The target was superoxide dismutase [Cu-Zn] from leotiomyceta.

Its sequence was: MVKAVAVVRGDSKVTGSVVFEQESESAPTKITWDITGNDANAKRGMHIHTFGDNTNGCTSAGPHFNPHNKGHGAPEDEDRHVGDLGNIETDAQGNSKGTVTDKHVKLIGPESVIGRTVVVHGGTDDLGKGQNEESKKTGNAGPRPACGVIGISN

The starting minibinder, 69 residues long, was: DEERRMRFIRRAEKEFLKLAKIMAEKKRFLSKKERKAVENRMHRLMDAVADEGDMKLYYEMVRILKRVQ

Predicted complex (target, then binder):
């Protein structure tokens, strides 16, 4: 069992946490978020980005974590970045709490996401189904109002 | 392939710089909504350049965006 946590924040009202739990390298990872401060009744892209470097806020985190050189997709797609976690959905108060399991994100082994960055985007991830070339690169999720480095937790 | 990657990066940079010029020179004629739309498009282009692995250009785009916001 490995547990990790990202505390997301930035130059915005968006704040919260994302908790990762993995029993073993071959097990899927349980991902639980509790994010506040977003627009009400919205969908917002949430992705793991390559670098745990927040020296220039969330922009220094770089691109989606993509160790297998694939395109951007939905969590259920085979052609997706490892970091492609789709959208979180916000309620009427702009809050989002949820849990998913994901077979691509790992905390154990050479592709561990520990030390990388979770970004909560200011736009909706089109899941690779958008009308422009950027859709297959980033999902058109847009600005990065909040992010946090994924650290080992007890 | 590499040629497609480089064509994309060049097109993205060109569009980004055009939008940056609009923000630098004509921002006062844009509504708040229009300014946000321009900035959001700039962000999408930056992120796509980072996806293609051109981190040098990406950081230059970050600096330009900050200057014109």
């Amino acid at each position: 069992m490995v547990k990790a946590v990202a505390v997301v924040r930035g130059d915005s009202k968006v704040t919260g946490s994302v908790v990762f739990e993995q029993e073993s390298e071959s097990a899927p990872t349980k991902i639980t978020w509790d994010i506040t401060g977003n627009d009400a009744n919205a969908k917002r892209g949430m992705h793991i980005h390559t670098f745990g470097d927040n020296t220039n806020g969330c922009t220094s985190a770089g691109p989606h974590f993509n160790p297998h050189n694939k395109g951007h997709g939905a969590p259920e797609d085979e052609d997706r970045h490892v970091g492609d976690l789709g959208n979180i959905e916000t309620d009427a108060q702009g809050n989002s709490k949820g849990t998913v399991t994901d077979k691509h994100v790992k905390l154990i082994g050479p592709e561990s996401v520990i030390g990388r960055t979770v970004v909560v985007h200011g736009g909706t991830d089109d899941l690779g189904k958008g009308q422009n070339e950027e859709s297959k690169k980033t999902g058109n999720a847009g600005p990065r109002p909040a992010c946090g480095v994924i650290g080992i937790s007890n | 392939d590499e040629e497609r990657r480089m064509r994309f990066i060049r097109r993205a940079e060109k569009e980004f710089l055009k939008l940056a010029k609009i923000m630098a020179e004509k921002k006062r004629f844009l509504s708040k909504k229009e300014r946000k739309a321009v900035e959001n498009r700039m962000h999408r282009l930056m992120d796509a350049v980072a996806d293609e692995g051109d981190m040098k250009l990406y950081y230059e785009m970050v600096r330009i965006l900050k200057r014109v916001q």

Every verdict on binding here is a prediction drawn from a modeled interface, with structures and outcomes alike computed rather than measured.

Round 1 made the edit Arg63Lys in the starting design, our initial reference, and it was computed to be neutral. Position 63 lay on the binder's third helix, where neither arginine nor lysine kept up a contact with the target. Trading one positive side chain for another therefore had little to act on, and the reference stayed as it was.

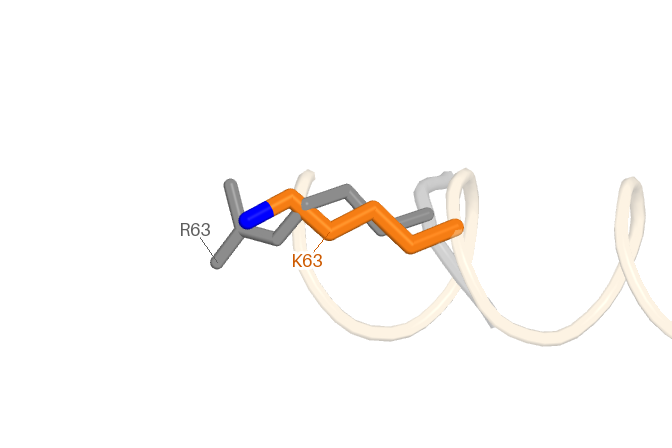
Arg63Lys, with no target residue near enough to draw; close-ups show the old side chain in gray, the new in orange and target residues in blue. Only one of the repeated predictions is pictured each time, with dashes for its possible hydrogen bonds; the text goes by what most predictions agree on, which may be fewer bonds.

In round 2, Ala50Ile was computed to be strongly unfavorable. The alanine, on the second helix, had rested against the target's Pro63, and isoleucine reached the neighboring Gly62 as well. Elsewhere, though, the binder's Ala48, Met55 and Val62 came away from the target's Lys137, Pro63 and Thr59, respectively. The bulkier, branched side chain probably propped the two surfaces apart.

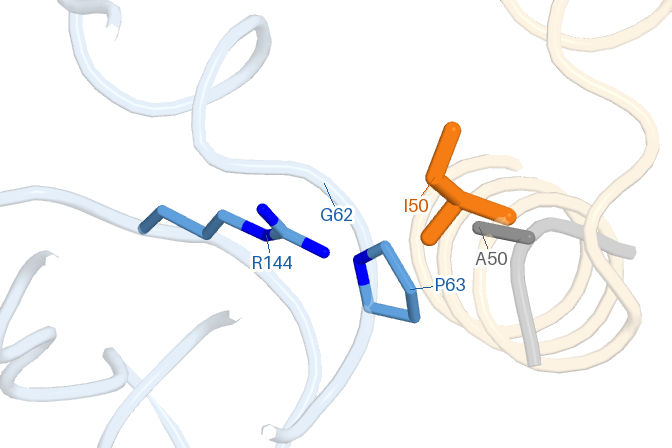
Ala50Ile beside the target's Gly62, Pro63 and Arg144.

Round 3 tried Asp47Tyr, and the prediction was heavily unfavorable. In the reference, this second-helix aspartate lay against the target's Thr138 and formed a salt bridge with its Arg144. Tyrosine removed the negative charge and added a large ring. The variant could not be placed reliably on the target, so the lost charge pair was only a plausible explanation.

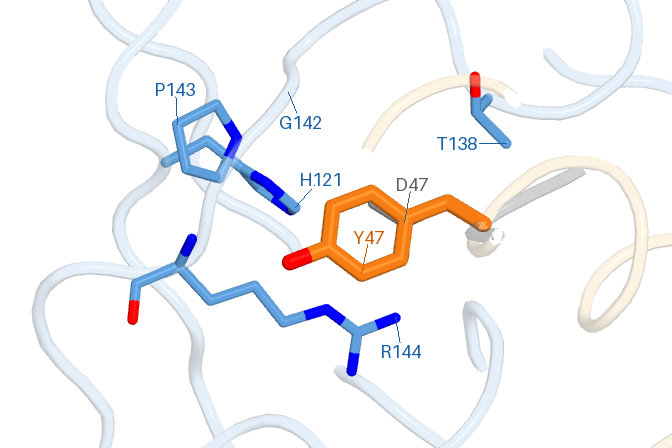
Asp47Tyr laid onto the reference pose, among the target's His121, Thr138, Gly142, Pro143 and Arg144.

Tyr59Leu, in round 4, was also computed to be strongly unfavorable. The tyrosine had reached from the third helix to lean on Ser60 in a target loop, whereas leucine found no lasting partner. A shorter, branched side chain apparently could not cover that loop as a flat ring did.

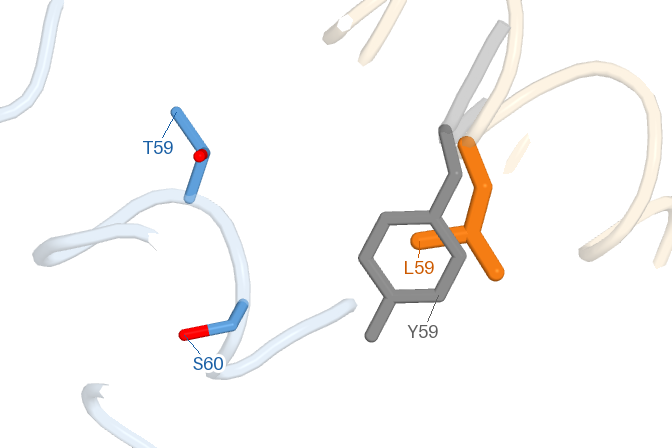
Tyr59Leu next to the target's Thr59 and Ser60.

Round 5 brought Asp47Thr, which the computation rated unfavorable by a wide margin. No dependable bound arrangement emerged, so there were no new contacts to read. But threonine is close to aspartate in size, which made bulk alone a poor explanation at this position. What threonine and tyrosine both lacked was a negative charge to offer the target's Arg144.

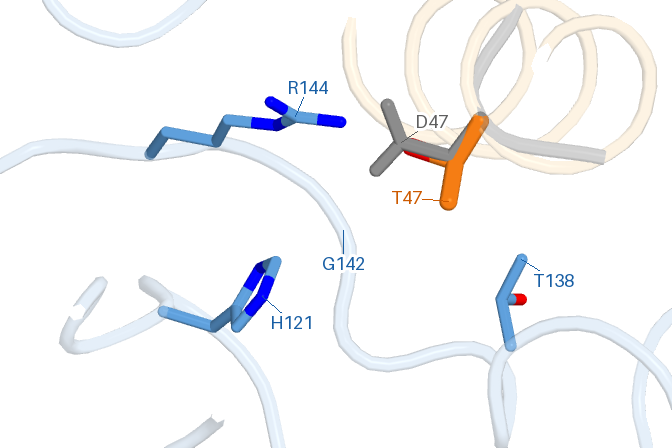
Asp47Thr laid onto the reference pose, with the target's His121, Thr138, Gly142 and Arg144.

For His43Asp, in round 6, the predicted effect was sharply unfavorable. The histidine, on the second helix, had lain across the target's Gly142 and Pro143, and with aspartate the binder's placement became uncertain. Glycine and proline offer exposed backbone and a nonpolar ring, a surface likely to suit histidine better than a short, charged group that prefers water.

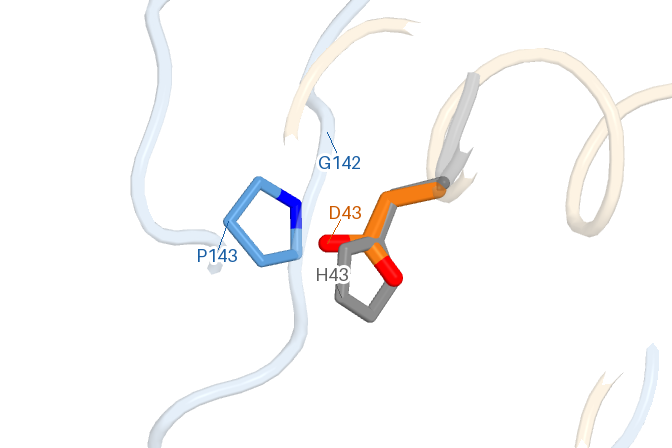
His43Asp with the target's Gly142 and Pro143.

Round 7, Val62Ala, was computed to make no real difference. Valine on the third helix had sat against the target's Thr59, and alanine only grazed it. That contact seemed to contribute little, and the starting design remained the reference.

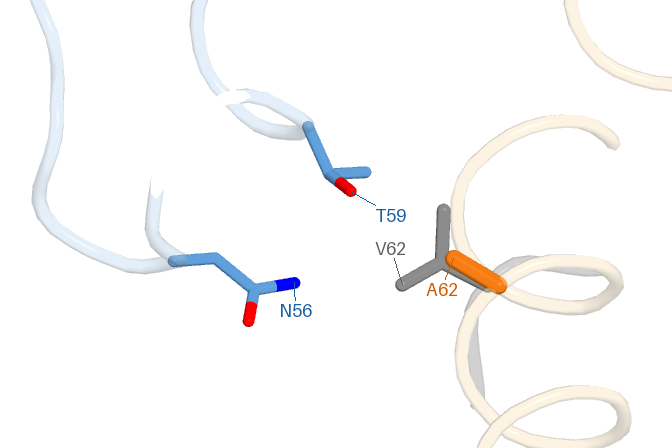
Val62Ala near the target's Asn56 and Thr59.

In round 8 the edit was Phe8Gln, and it was computed to be very unfavorable. From the first helix, the phenylalanine ring had covered Glu133, Glu134 and Lys137 on a target helix. Those residues have charged tips, but their hydrocarbon stems can support a ring. Polar glutamine may have been a poor substitute, although its complex was too uncertain to show that.

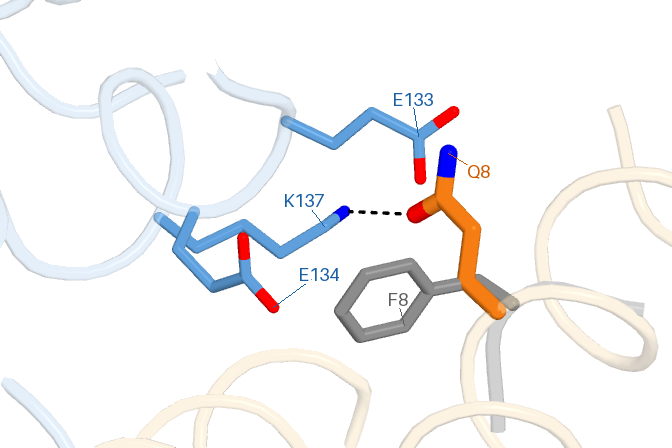
Phe8Gln facing the target's Glu133, Glu134 and Lys137.

Round 9 introduced Arg11Pro, with an unfavorable prediction. The arginine's salt bridge to the target's Glu133 disappeared, proline supplied no steady contact in its place, and the binder's Asn40 left the target's Pro143. Proline also lacks the backbone hydrogen that a helix uses for bonding, so it may have disturbed the first helix.

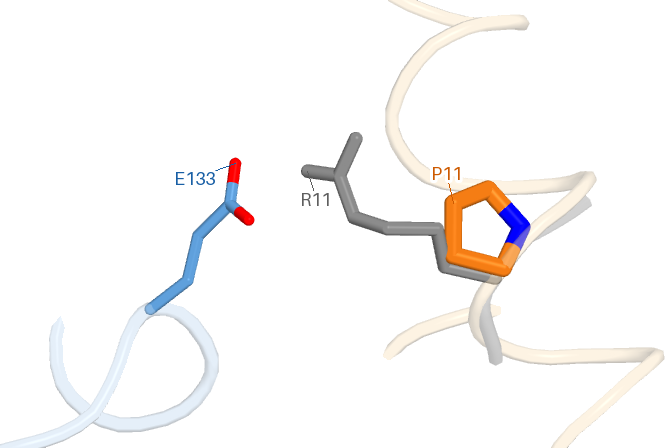
Arg11Pro and the target's Glu133.

Round 10 introduced Arg44Ile, which was computed to be favorable. Arginine at this second-helix position had touched only the target's Asn140, with no salt bridge. Isoleucine kept that contact and also settled against the target's Glu134, although the binder's Asn40 lost touch with the target's Pro143. A compact nonpolar side chain probably fitted this spot better than a long, flexible one. This variant became the reference.

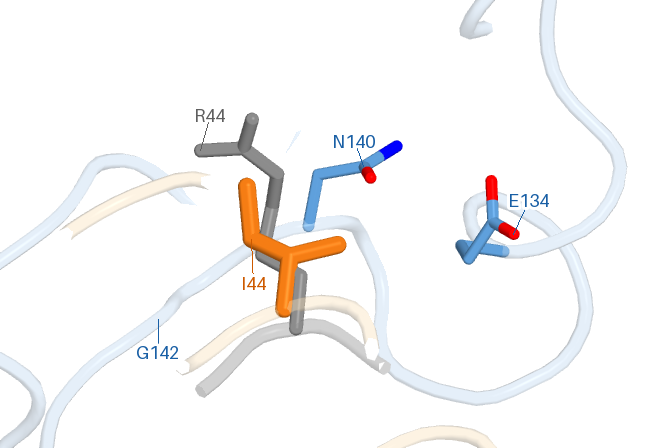
Arg44Ile among the target's Glu134, Asn140 and Gly142.

On that background, Ala48Glu in round 11 was computed to be strongly unfavorable. Alanine on the second helix had nestled against the target's Glu134 and Lys137. Glutamate lay against Glu134 and Thr138 instead, hydrogen bonding to the threonine. Some contacts formed elsewhere, but the binder's Ile44, Asp47 and Asp51 lost their packing against the target's Glu134, Thr138 and Lys137, respectively. Crowding, and one acid pressed against another, likely outweighed the gains.

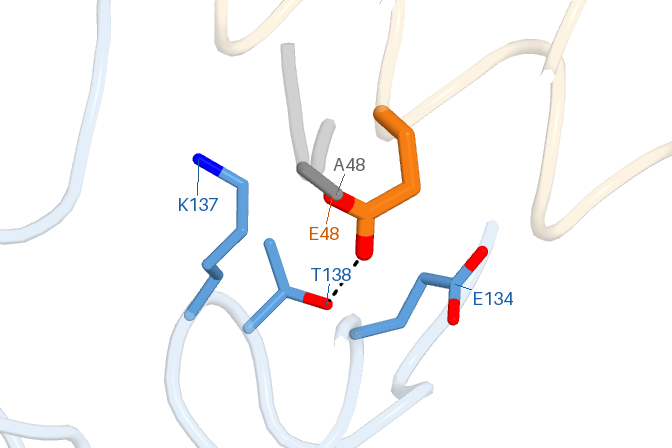
Ala48Glu beside the target's Glu134, Lys137 and Thr138.

In round 12, the prediction for Tyr59Phe was favorable. Phenylalanine leaned on the target's Ser60 just as tyrosine had, and the binder's neighboring Tyr58 regained a hydrogen bond to the target's Arg144 that had been present in the starting design. Taken with the leucine result, this suggested that the ring was the useful part and the hydroxyl was dispensable. The new reference carried Arg44Ile+Tyr59Phe.

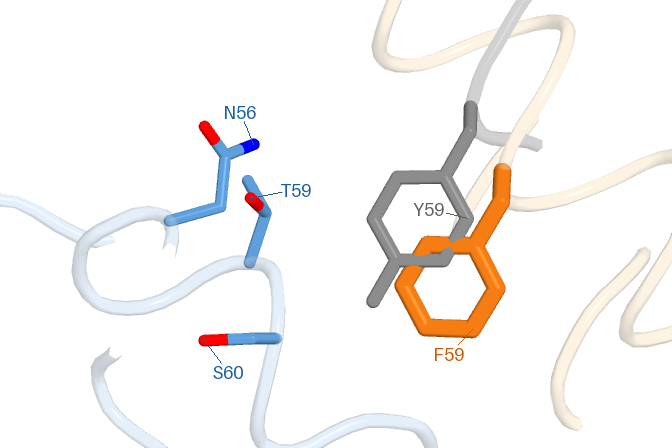
Tyr59Phe with the target's Asn56, Thr59 and Ser60.

Round 13 applied Asp47Tyr to this reference, and once more it was computed to be heavily unfavorable. This time the contacts could be read: tyrosine lay against the target's Gly142 and Arg144, but the salt bridge was gone. The binder's Tyr58 also lost its hydrogen bond to that arginine, and its Phe59 slipped off the target's Ser60. Touching the arginine appeared to be no substitute for pairing with its charge.

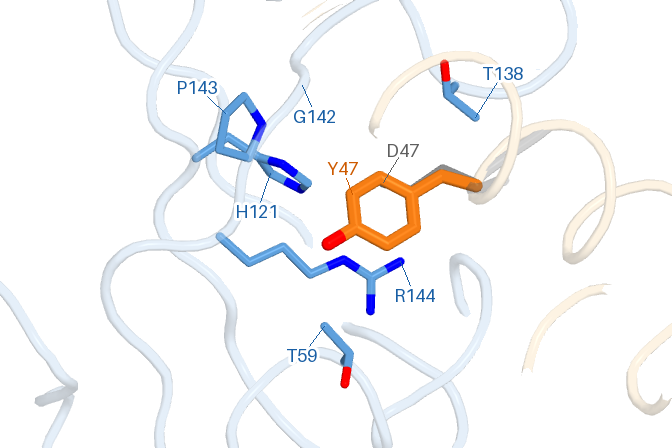
Asp47Tyr among the target's Thr59, His121, Thr138, Gly142, Pro143 and Arg144.

Lys33Glu, in round 14, came out neutral in the computation and was not kept. Neither residue at this second-helix position engaged the target in a sustained way, which was presumably why even a reversal of charge mattered so little.

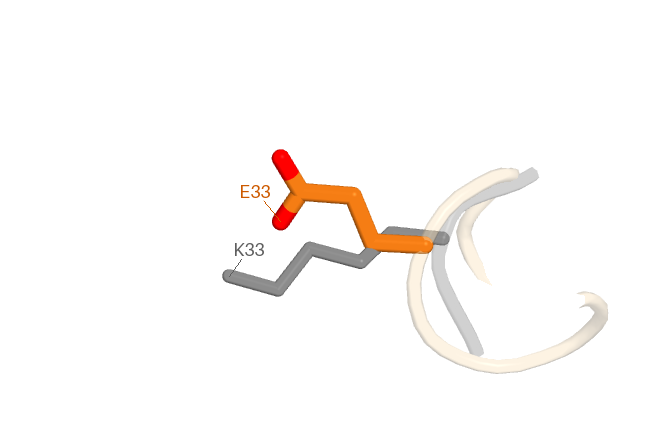
Lys33Glu, with no target residue close enough to be shown.

Round 15 tested Phe8Arg, which was computed to be roughly neutral. The ring's contacts with the target's Glu133, Glu134 and Lys137 vanished, the arginine sat near the like charge of that lysine, and the binder's Ala48 drew away from the target's Glu134. These contacts did not explain why arginine was tolerated when glutamine, on the earlier background, was not. The reference kept its phenylalanine.

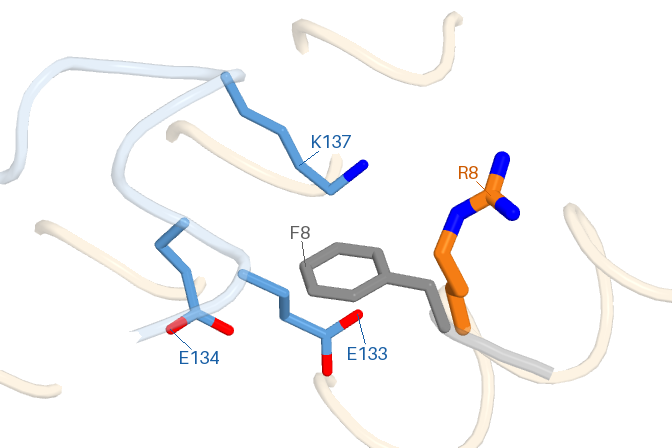
Phe8Arg facing the target's Glu133, Glu134 and Lys137.

In round 16, Ile44Arg restored the starting residue, a change computed to be unfavorable. Arginine still met the target's Asn140 but gave up the contact with its Glu134. This mirrored round 10 and supported the idea that isoleucine's extra packing helped, whichever of the two rings occupied binder position 59.

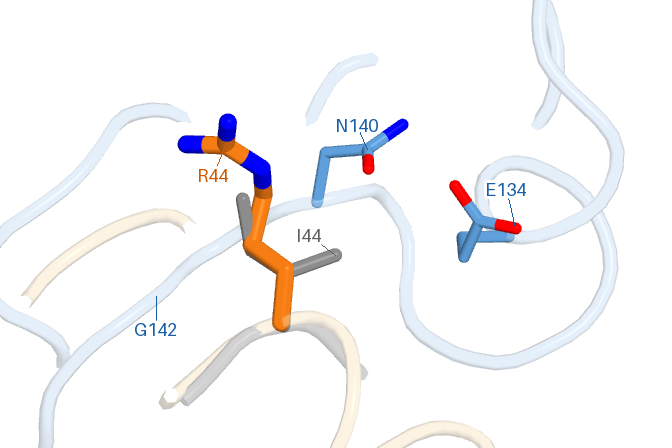
Ile44Arg among the target's Glu134, Asn140 and Gly142.

Round 17 made the edit Tyr58Asn, and the computed result was strongly unfavorable. From the third helix, the tyrosine had rested on the target's Thr59, hydrogen bonded to that residue's backbone, and bonded to the target's Arg144 too. Asparagine merely brushed the threonine. The binder's Asp51 picked up new contacts, but its His43 left the target's Gly142, and its Ala48 left the target's Glu134 and Lys137. Asparagine was probably too short to link the two target loops.

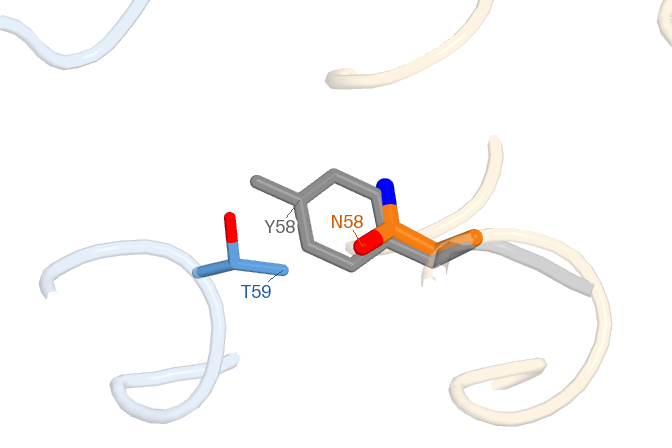
Tyr58Asn near the target's Thr59, with the old binder laid onto the new pose.

The best design overall was therefore the reference from round 12, Arg44Ile+Tyr59Phe. It was computed to be far more favorable than the starting design, and its interface was modeled with confidence.

Its sequence was: DEERRMRFIRRAEKEFLKLAKIMAEKKRFLSKKERKAVENRMHILMDAVADEGDMKLYFEMVRILKRVQ

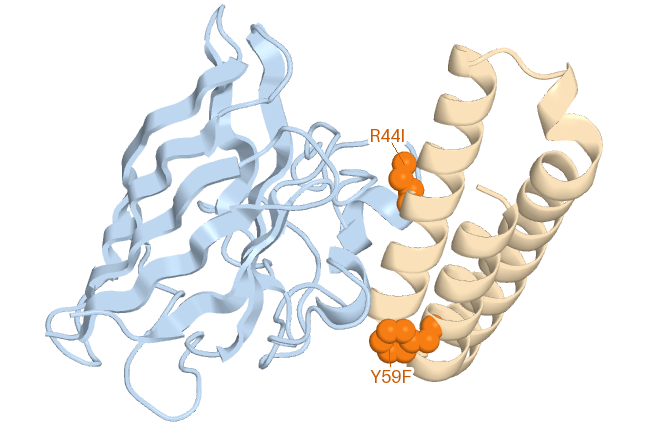
The whole final complex, with the target in pale blue, the binder in pale orange and the side chains changed by Arg44Ile+Tyr59Phe as orange spheres.

So what did this target want from a binder? On the second helix, the predictions favored aspartate at 47 to pair with the target's Arg144, histidine at 43 over its Gly142 and Pro143, and nonpolar isoleucine at 44 against its Glu134 and Asn140. They favored small alanines at binder positions 48 and 50, where room seemed scarce. On the third helix they favored two rings: tyrosine at 58 to bridge the target's Thr59 and Arg144, and phenylalanine at 59 against its Ser60. On the first helix, Arg11 supplied a salt bridge to the target's Glu133, joined by one to Glu134 in the final model, while position 8 accepted phenylalanine or arginine.

The changes to avoid, by these predictions, were removing the charge at binder position 47, enlarging 48 or 50, giving up the rings at 43, 58 or 59, and placing glutamine at 8 or proline at 11. Positions 33, 62 and 63 tolerated the single substitution tried at each. An added contact was no guarantee of better predicted binding, because the larger side chains at 48 and 50 made new contacts while several others across the interface were lost.